Q: The target is a DUF433 domain-containing protein from Clostridia: MQEISPGIVVDPEIKGGKPVIKGTRVPVDLLLGKLAGGATYEEVMEEYELTRDQIYAALRFAATVSTPITCNTTGRDLE

The starting antibody Fv, with heavy chain (HC) and light chain (LC) each numbered sequentially, is: VH: QVQLQESGPGLVKPSETLSLTCTVSGGSINNPLDLWTWIRQSPGKGLEWIGHIFYDGSAYYNPSLKSRLTISIDTSKTQFSLKLSSVTAADTAIYYCVRVHRFLNTTIWGQGTMVTVSS VL: DIQMTQSPSSLSASVGDRVTITCQASQDDDGDLNWYQQKPGKAPKLLIYDASNLQTGVPSRFSGSGSGTDFTFTISSLQPEDIATYFCQHYYDPYVAFGGGTKVEIK

Modelled complex:
Amino acid sequence: MQEISPGIVVDPEIKGGKPVIKGTRVPVDLLLGKLAGGATYEEVMEEYELTRDQIYAALRFAATVSTPITCNTTGRDLE
Amino acid sequence: QVQLQESGPGLVKPSETLSLTCTVSGGSINNPLDLWTWIRQSPGKGLEWIGHIFYDGSAYYNPSLKSRLTISIDTSKTQFSLKLSSVTAADTAIYYCVRVHRFLNTTIWGQGTMVTVSS
Amino acid sequence: DIQMTQSPSSLSASVGDRVTITCQASQDDDGDLNWYQQKPGKAPKLLIYDASNLQTGVPSRFSGSGSGTDFTFTISSLQPEDIATYFCQHYYDPYVAFGGGTKVEIK
């Protein structure tokens, strides 16, 4: 298991090495697909038993992988 | 641009060991999101997953091949390899090495190498 | 060890026909199911991931459905360029299994 971004891990034993939310088996790509399809944060939190901070961790990771530009050093969320 | 190329002998005698190397060029082999995969394809069995390996050496094998199979990775040479012992005619196939990106779901395939097991 | 049973092994259909291919997993696990298209002499191409999600750039006539052990792949209106062999692929964490394939031809 390797934490590749805060709160996001890769473990060969979990979902074939897909990035998942730490402490869960929820893949980041699944979560983003639900949100992009119109699910609310509250619906996702209830269905997958996630905190809002866990959702933010997945969003920060996805932004980093998709955008090589370094995030603002002040730590602002990308939303 | 990342490219994968299989290399090794195209003819192997029964009971011997099949050995293939995949050379990765145009990129690195040490990204945790990349899965370095061997897949073969034969007229009788279609596509068959052989196994895969992560950059840290964690390897996973098809249970049907596991007793004869070793996959290894050399990050300094940007290569990963396959050894399959005690081969038979059933191991005759086109062998592909594949990079799978575990977040973006993209794949990069080598061109494939035909391996024939025959006396 | 998960086994994938794909049906049929081959089919012939006319242009415009609806084509349905099935895969059945030997056990219900937390695995993902993908569908690939392979044309002669080419590497396989991912069409559907996680049972029902269309990969970027794949035409909307392709679809997938199912859960648990029973999965279905559909071409709503077969086109000449869809002549290929189609495979299901199942990830049973951490293992991967392919179905036997379905060769699709135009009659």

Every structure and binding outcome here is a prediction from a modeled interface, not a measurement.

What does the first step, HC F54V + LC P94L, do?

A: It is predicted to be severely damaging. HC F54, in CDR-H2, lies against target loop residues P12 and G17, while LC P94, in CDR-L3, has no steady contact. The variant cannot be placed reliably on the target. Valine may be too small to replace the ring, but either mutation could be responsible.

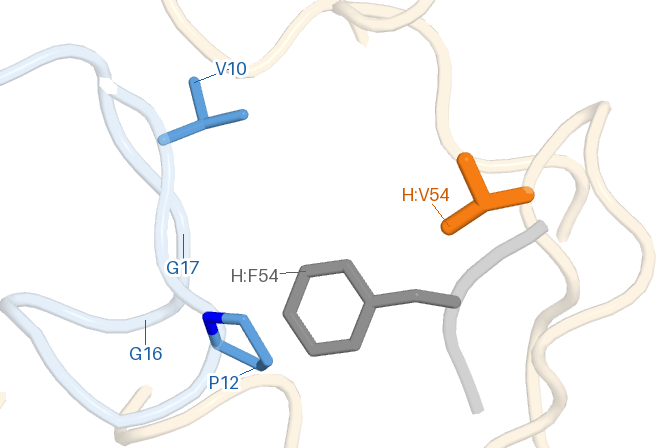
HC F54V beside target V10, P12, G16 and G17, with the old side chain gray, the new one orange and target residues blue. These views use one predicted model apiece and draw its polar contacts as dashes; the description keeps to bonds found in a majority of the models.

Q: What about HC L33M + LC D30N?

A: Heavy damage is predicted. HC L33, in CDR-H1, rests on hydrophobic target I4, P19 and F61. LC D30, in CDR-L1, holds target K15 through a backbone hydrogen bond and a salt bridge. Methionine is more flexible and asparagine lacks the charge, and together they leave the binding mode uncertain.

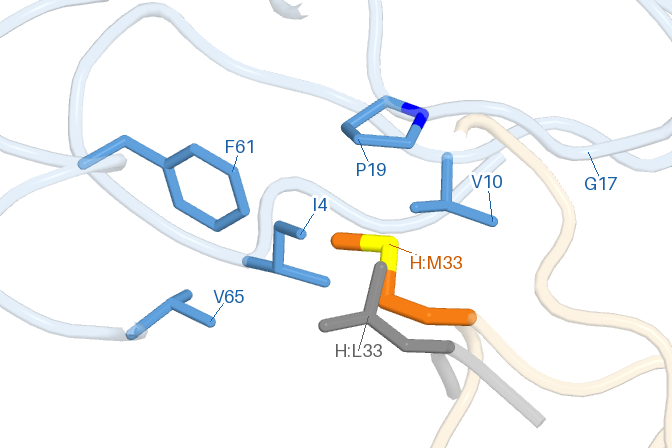
HC L33M, overlaid on the incumbent's pose, near target I4, P19 and F61.

Q: How does HC S58I + LC D30W fare?

A: This is predicted to be strongly damaging. HC S58, in CDR-H2, sits against target P12, and LC D30 pairs with target K15. Both small polar residues become larger and hydrophobic, and no dependable complex emerges. Poor fit and the lost charge are both plausible causes.

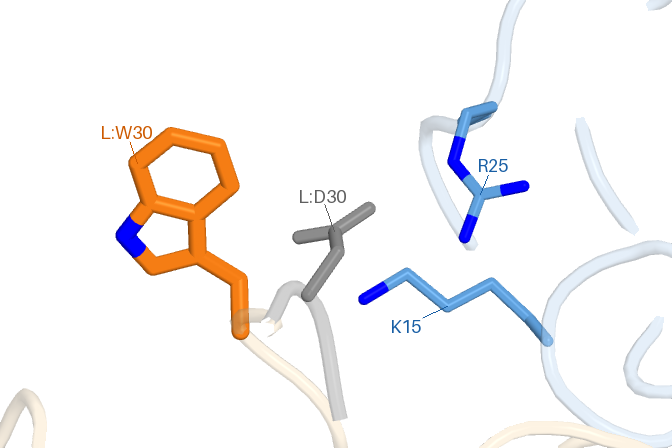
LC D30W, overlaid on the incumbent's pose, with target K15 and R25.

Q: And HC Y55L+F103V?

A: The pair is predicted to be very damaging. HC Y55 hydrogen-bonds to target Q2, and HC F103, in CDR-H3, fills a largely hydrophobic patch of target P19, V28, D29, F61, A62 and V65. Leucine's side chain cannot hydrogen-bond and valine covers much less surface than phenylalanine, which may explain why the variant has no convincing placement.

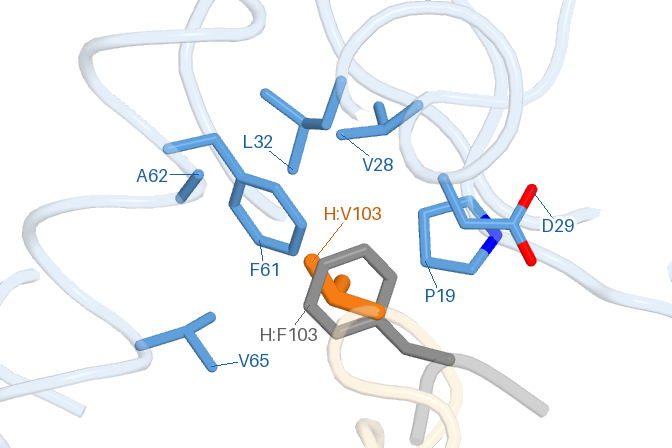
HC F103V among target P19, V28, D29, L32, F61, A62 and V65.

Q: What happens with HC L33V+R102Y?

A: The prediction is severely damaging. HC R102, in CDR-H3, hydrogen-bonds to the backbone of target K15 and G16 and lies along G17 and K18. Tyrosine probably cannot reproduce that grip, while valine shortens HC 33's reach toward target I4, P19 and F61. The resulting arrangement is too uncertain to give new contacts.

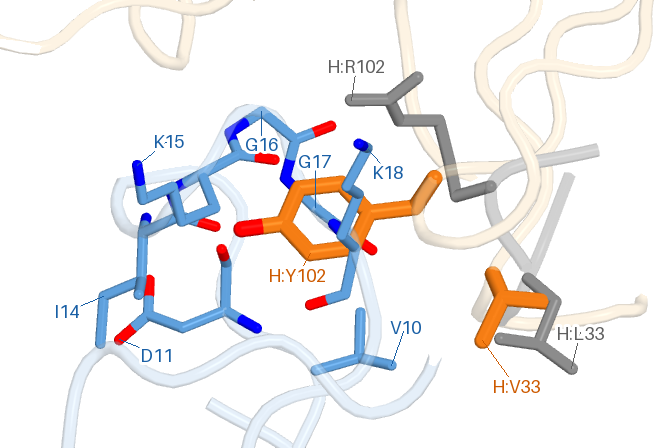
HC L33V+R102Y, overlaid on the incumbent's pose, near target V10, K15, G16, G17 and K18.

Q: What does LC Y91F+Y95T do?

A: It is predicted to be strongly advantageous and replaces the starting design as the incumbent. Neither CDR-L3 tyrosine has a steady target contact beforehand. Afterward LC F91 nestles against target G16, while LC T95 stays uninvolved. Removing the hydroxyl may let the ring approach the glycine's exposed backbone, though LC Y95T could contribute by reshaping the loop.

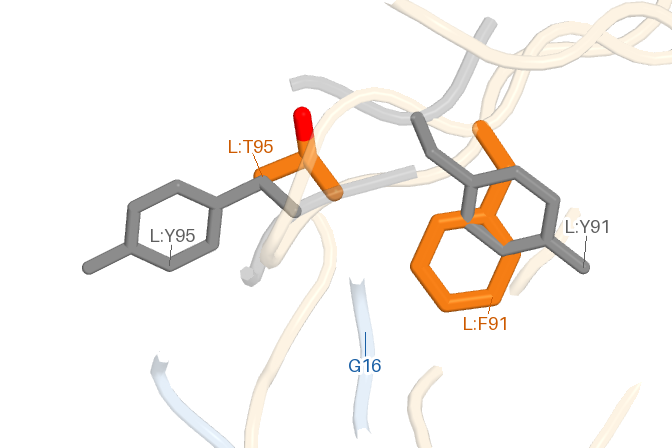
LC Y91F+Y95T with target G16.

Q: From there, what about HC L33F + LC D30N?

A: This step is predicted to be very damaging. In the incumbent, HC L33 touches target I4 and P19, and LC D30 makes a backbone hydrogen bond to target K15. The variant finds no trustworthy pose. The larger ring may fit poorly, and although asparagine has the same backbone, it removes negative charge beside a basic loop.

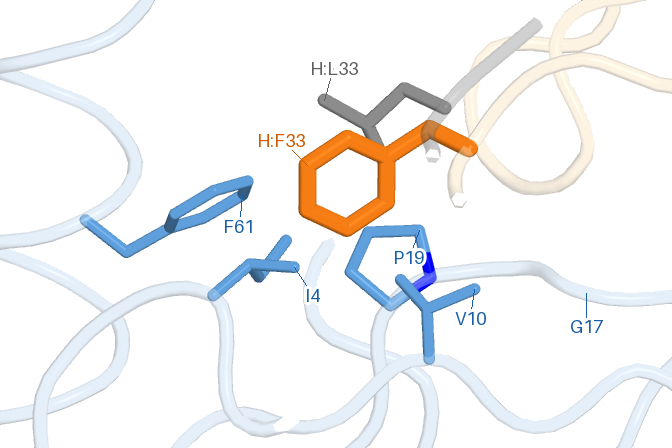
HC L33F, overlaid on the incumbent's pose, near target I4, P19 and F61.

Q: And HC S58I alone?

A: By itself it is predicted to be severely damaging. The serine fits against target P12, whereas with isoleucine the antibody cannot be positioned with confidence. A hydrophobic side chain branching close to the backbone may suit this part of CDR-H2 badly.

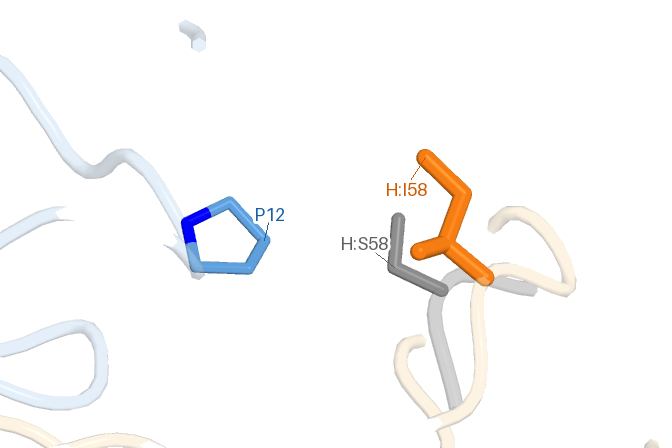
HC S58I, overlaid on the incumbent's pose, beside target P12.

Q: How does LC D30Y come out?

A: It is predicted to be highly damaging, with no reliable bound structure. The aspartate's hydrogen bond to target K15 uses its backbone, so that contact alone does not explain the loss. Asparagine, tryptophan and tyrosine all remove the charge, suggesting that an acid matters here, though only tyrosine is tested alone.

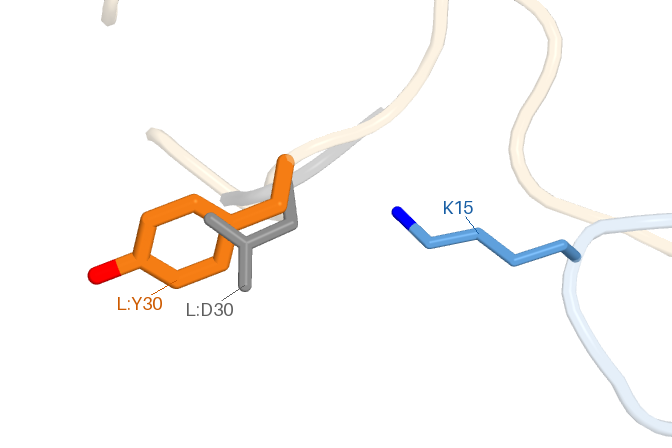
LC D30Y, overlaid on the incumbent's pose, beside target K15.

Q: What about HC F103Y+N105Q?

A: The predicted effect is strongly damaging. HC F103 occupies its hydrophobic patch, now including target L32, and HC N105 grazes target D29. The variant's placement is unclear. Burying a hydroxyl among nonpolar residues could be costly, but the longer glutamine may share the blame.

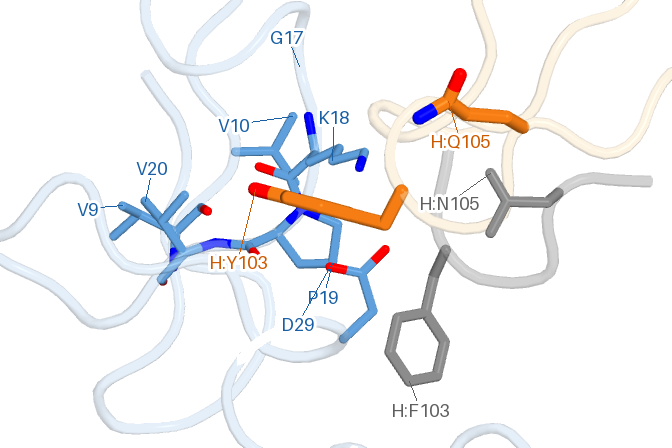
HC F103Y+N105Q, overlaid on the incumbent's pose, near target K18, P19, V20 and D29.

Q: And HC Y60V+R102Y?

A: Together they are predicted to be severely damaging. HC Y60, in CDR-H2, lies over target P12 and E13 and hydrogen-bonds to E13, while HC R102 grips the backbone of target K15 and G16. No credible pose remains, perhaps because two polar attachments to the same loop are disturbed at once.

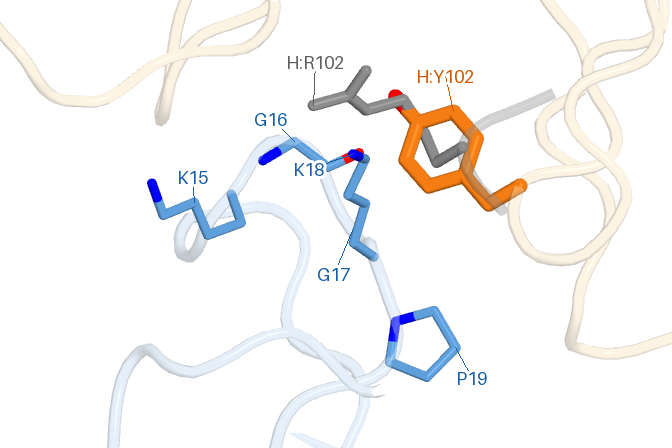
HC R102Y beside target K15, G16, G17, K18 and P19.

Q: What happens with HC D56T+T107E?

A: This is predicted to be advantageous and becomes the incumbent. Neither HC 56, in CDR-H2, nor HC 107, in CDR-H3, steadily touches the target before or after. Elsewhere, HC P32 loses its packing against target Q2, as does HC S58 against target P12. The contacts do not explain the gain; an indirect effect of loop shape or relocated charge is possible.

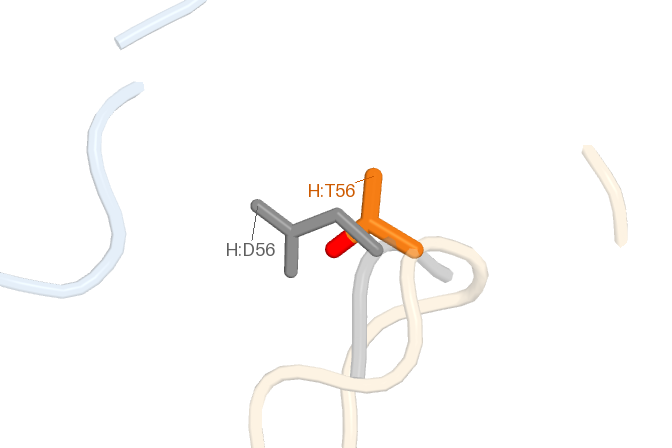
HC D56T, with no target residue close enough to be drawn.

Q: How does HC F54D+Y60W fare?

A: It is predicted to be very damaging. The original rings both meet target P12, with HC F54 also covering target G17 and HC Y60 bonding to target E13. Aspartate puts charge at a nonpolar contact, and tryptophan changes the shape and drops the hydroxyl. Either could account for the lack of a well-defined complex.

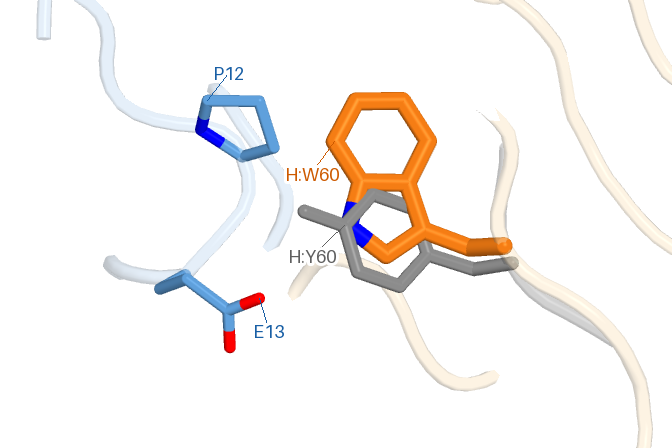
HC Y60W, overlaid on the incumbent's pose, with target P12 and E13.

Q: What does HC L33V+R102V do?

A: Severe damage is predicted, and the binding mode becomes uncertain. Valine at HC 102 cannot supply arginine's side-chain hydrogen bonds to target K15 and G16, and at HC 33 it may fall short of target I4, P19 and F61. Neither mutation is isolated.

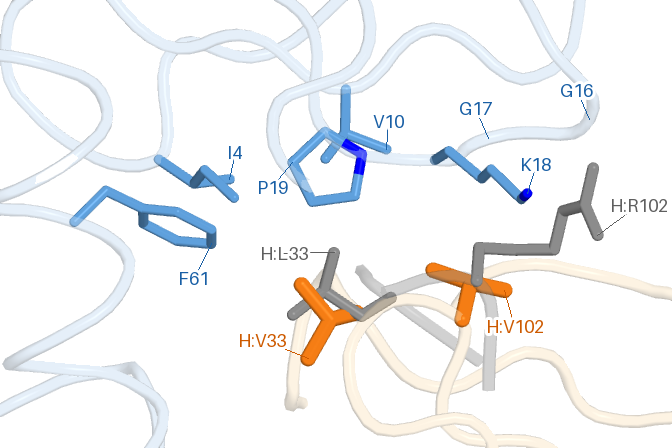
HC L33V+R102V near target I4, G16, G17, K18, P19 and F61.

Q: And HC L33F alone?

A: It is predicted to be damaging. Phenylalanine meets target I4, P19 and F61 just as leucine does, but HC R102 now sits close to the like charge of target K18. The ring may nudge the interface into a less favorable arrangement. The greater loss with HC L33F + LC D30N hints that LC D30N adds harm, although the incumbents differ.

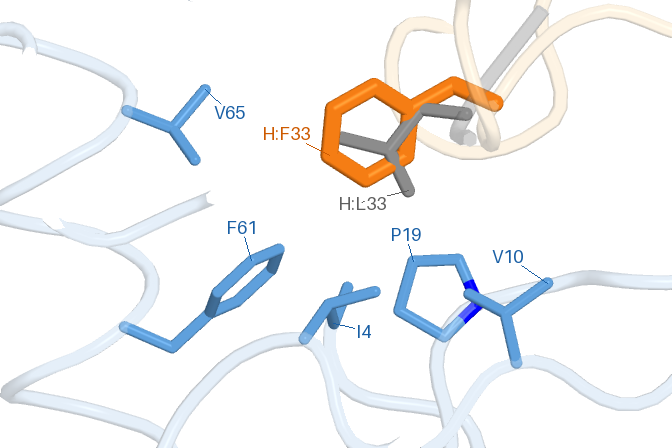
HC L33F among target I4, V10, P19, F61 and V65.

Q: What about HC I29M + LC F91I?

A: The combination is predicted to be damaging. HC 29, in CDR-H1, has no steady contact either way, and LC I91 only brushes target G16 where the ring packs. HC P32 and Y55 gain packing against target Q2, but HC F103 loses target L32 and HC N105 loses a hydrogen bond it makes to target D29 in the incumbent. A flat ring probably suits the glycine better, though HC I29M may also shift the fit.

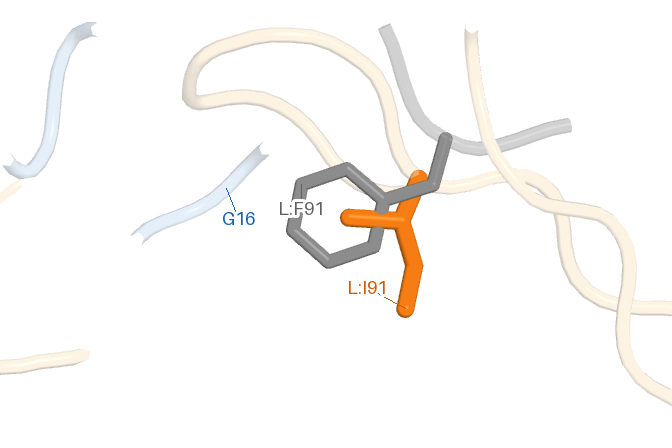
LC F91I beside target G16.

Q: How does LC P94S come out?

A: It is predicted to be advantageous and is carried forward. The proline has no steady contact, and the serine just reaches target P12. Neighboring LC D93 gains a backbone-to-backbone hydrogen bond with target G16, while its packing on target K15 and the LC D30 salt bridge to that lysine disappear. Releasing proline's constraint may let CDR-L3 align better with the target loop.

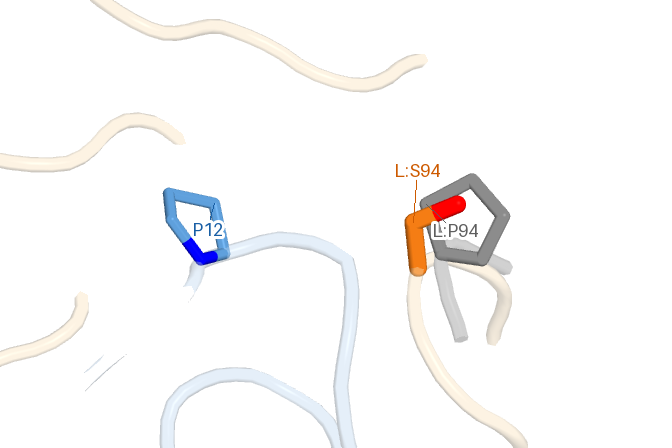
LC P94S beside target P12.

Q: And HC S58K + LC F91Y?

A: This is predicted to be damaging, so the incumbent stays. HC S58 only skims target P12, and lysine makes similarly faint contact with target P12 and E13. Restoring tyrosine at LC 91 removes the packing on target G16. That fits the idea that the hydroxyl interferes, but the lysine's share is unknown.

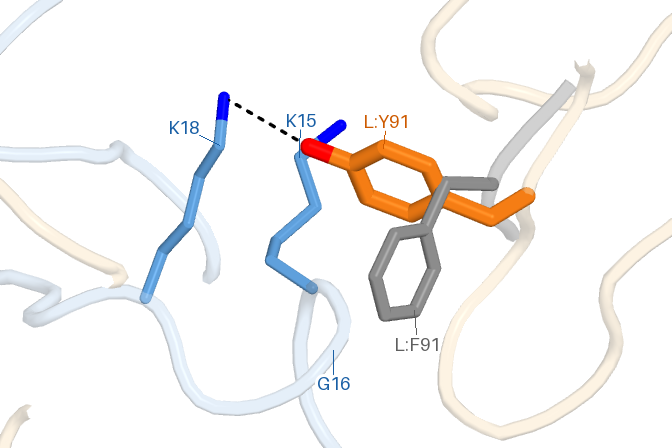
LC F91Y near target K15, G16 and K18.

Q: Which design is best overall?

A: The one carrying HC D56T+T107E and LC Y91F+P94S+Y95T, a combination predicted to be strongly advantageous over the start, with a confidently modeled interface: VH: QVQLQESGPGLVKPSETLSLTCTVSGGSINNPLDLWTWIRQSPGKGLEWIGHIFYTGSAYYNPSLKSRLTISIDTSKTQFSLKLSSVTAADTAIYYCVRVHRFLNTEIWGQGTMVTVSS VL: DIQMTQSPSSLSASVGDRVTITCQASQDDDGDLNWYQQKPGKAPKLLIYDASNLQTGVPSRFSGSGSGTDFTFTISSLQPEDIATYFCQHFYDSTVAFGGGTKVEIK

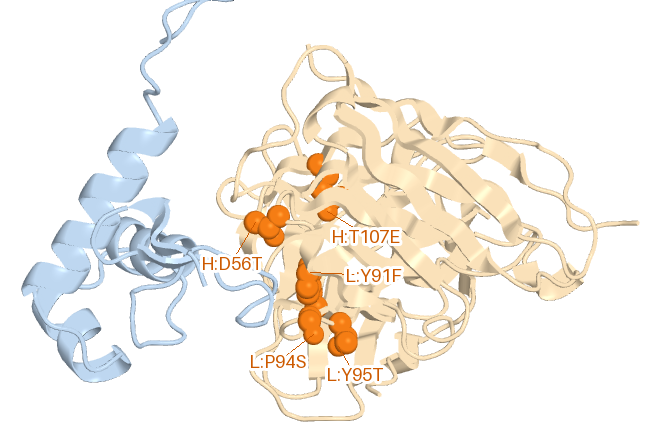
The whole final complex, with the target pale blue, the binder pale orange and side chains that differ from the start as orange spheres.

Q: What does this target want from a binder?

A: The predictions favor closely fitted hydrophobic residues on the target's nonpolar surface. HC F103 covers target P19 and the helical patch around V28, L32, F61 and V65, with HC L104 alongside. At HC 33, leucine is preferred to phenylalanine against target I4, P19 and F61. Hydrogen bonds from HC Y55 to target Q2 and HC N105 to target D29 add polar contacts.

Along the target loop from P12 to K18, they favor flat rings and bonds to the backbone. HC F54, HC Y60 and LC F91 supply the rings, while HC R102 and LC D93 hydrogen-bond to the backbone of target K15 and G16. Acids complement the basic side chains, with LC D32 pairing with target K15 and K18, and LC D30 and D93 with target R25.

The predictions argue against isoleucine at HC 58 and tyrosine at LC 30. From paired mutations only, they also discourage replacing HC R102, shrinking the contacting rings, or adding a hydroxyl at HC 103 or LC 91. They favor keeping the central contacts intact and adjusting nearby loop positions that have little contact of their own, as with serine at LC 94.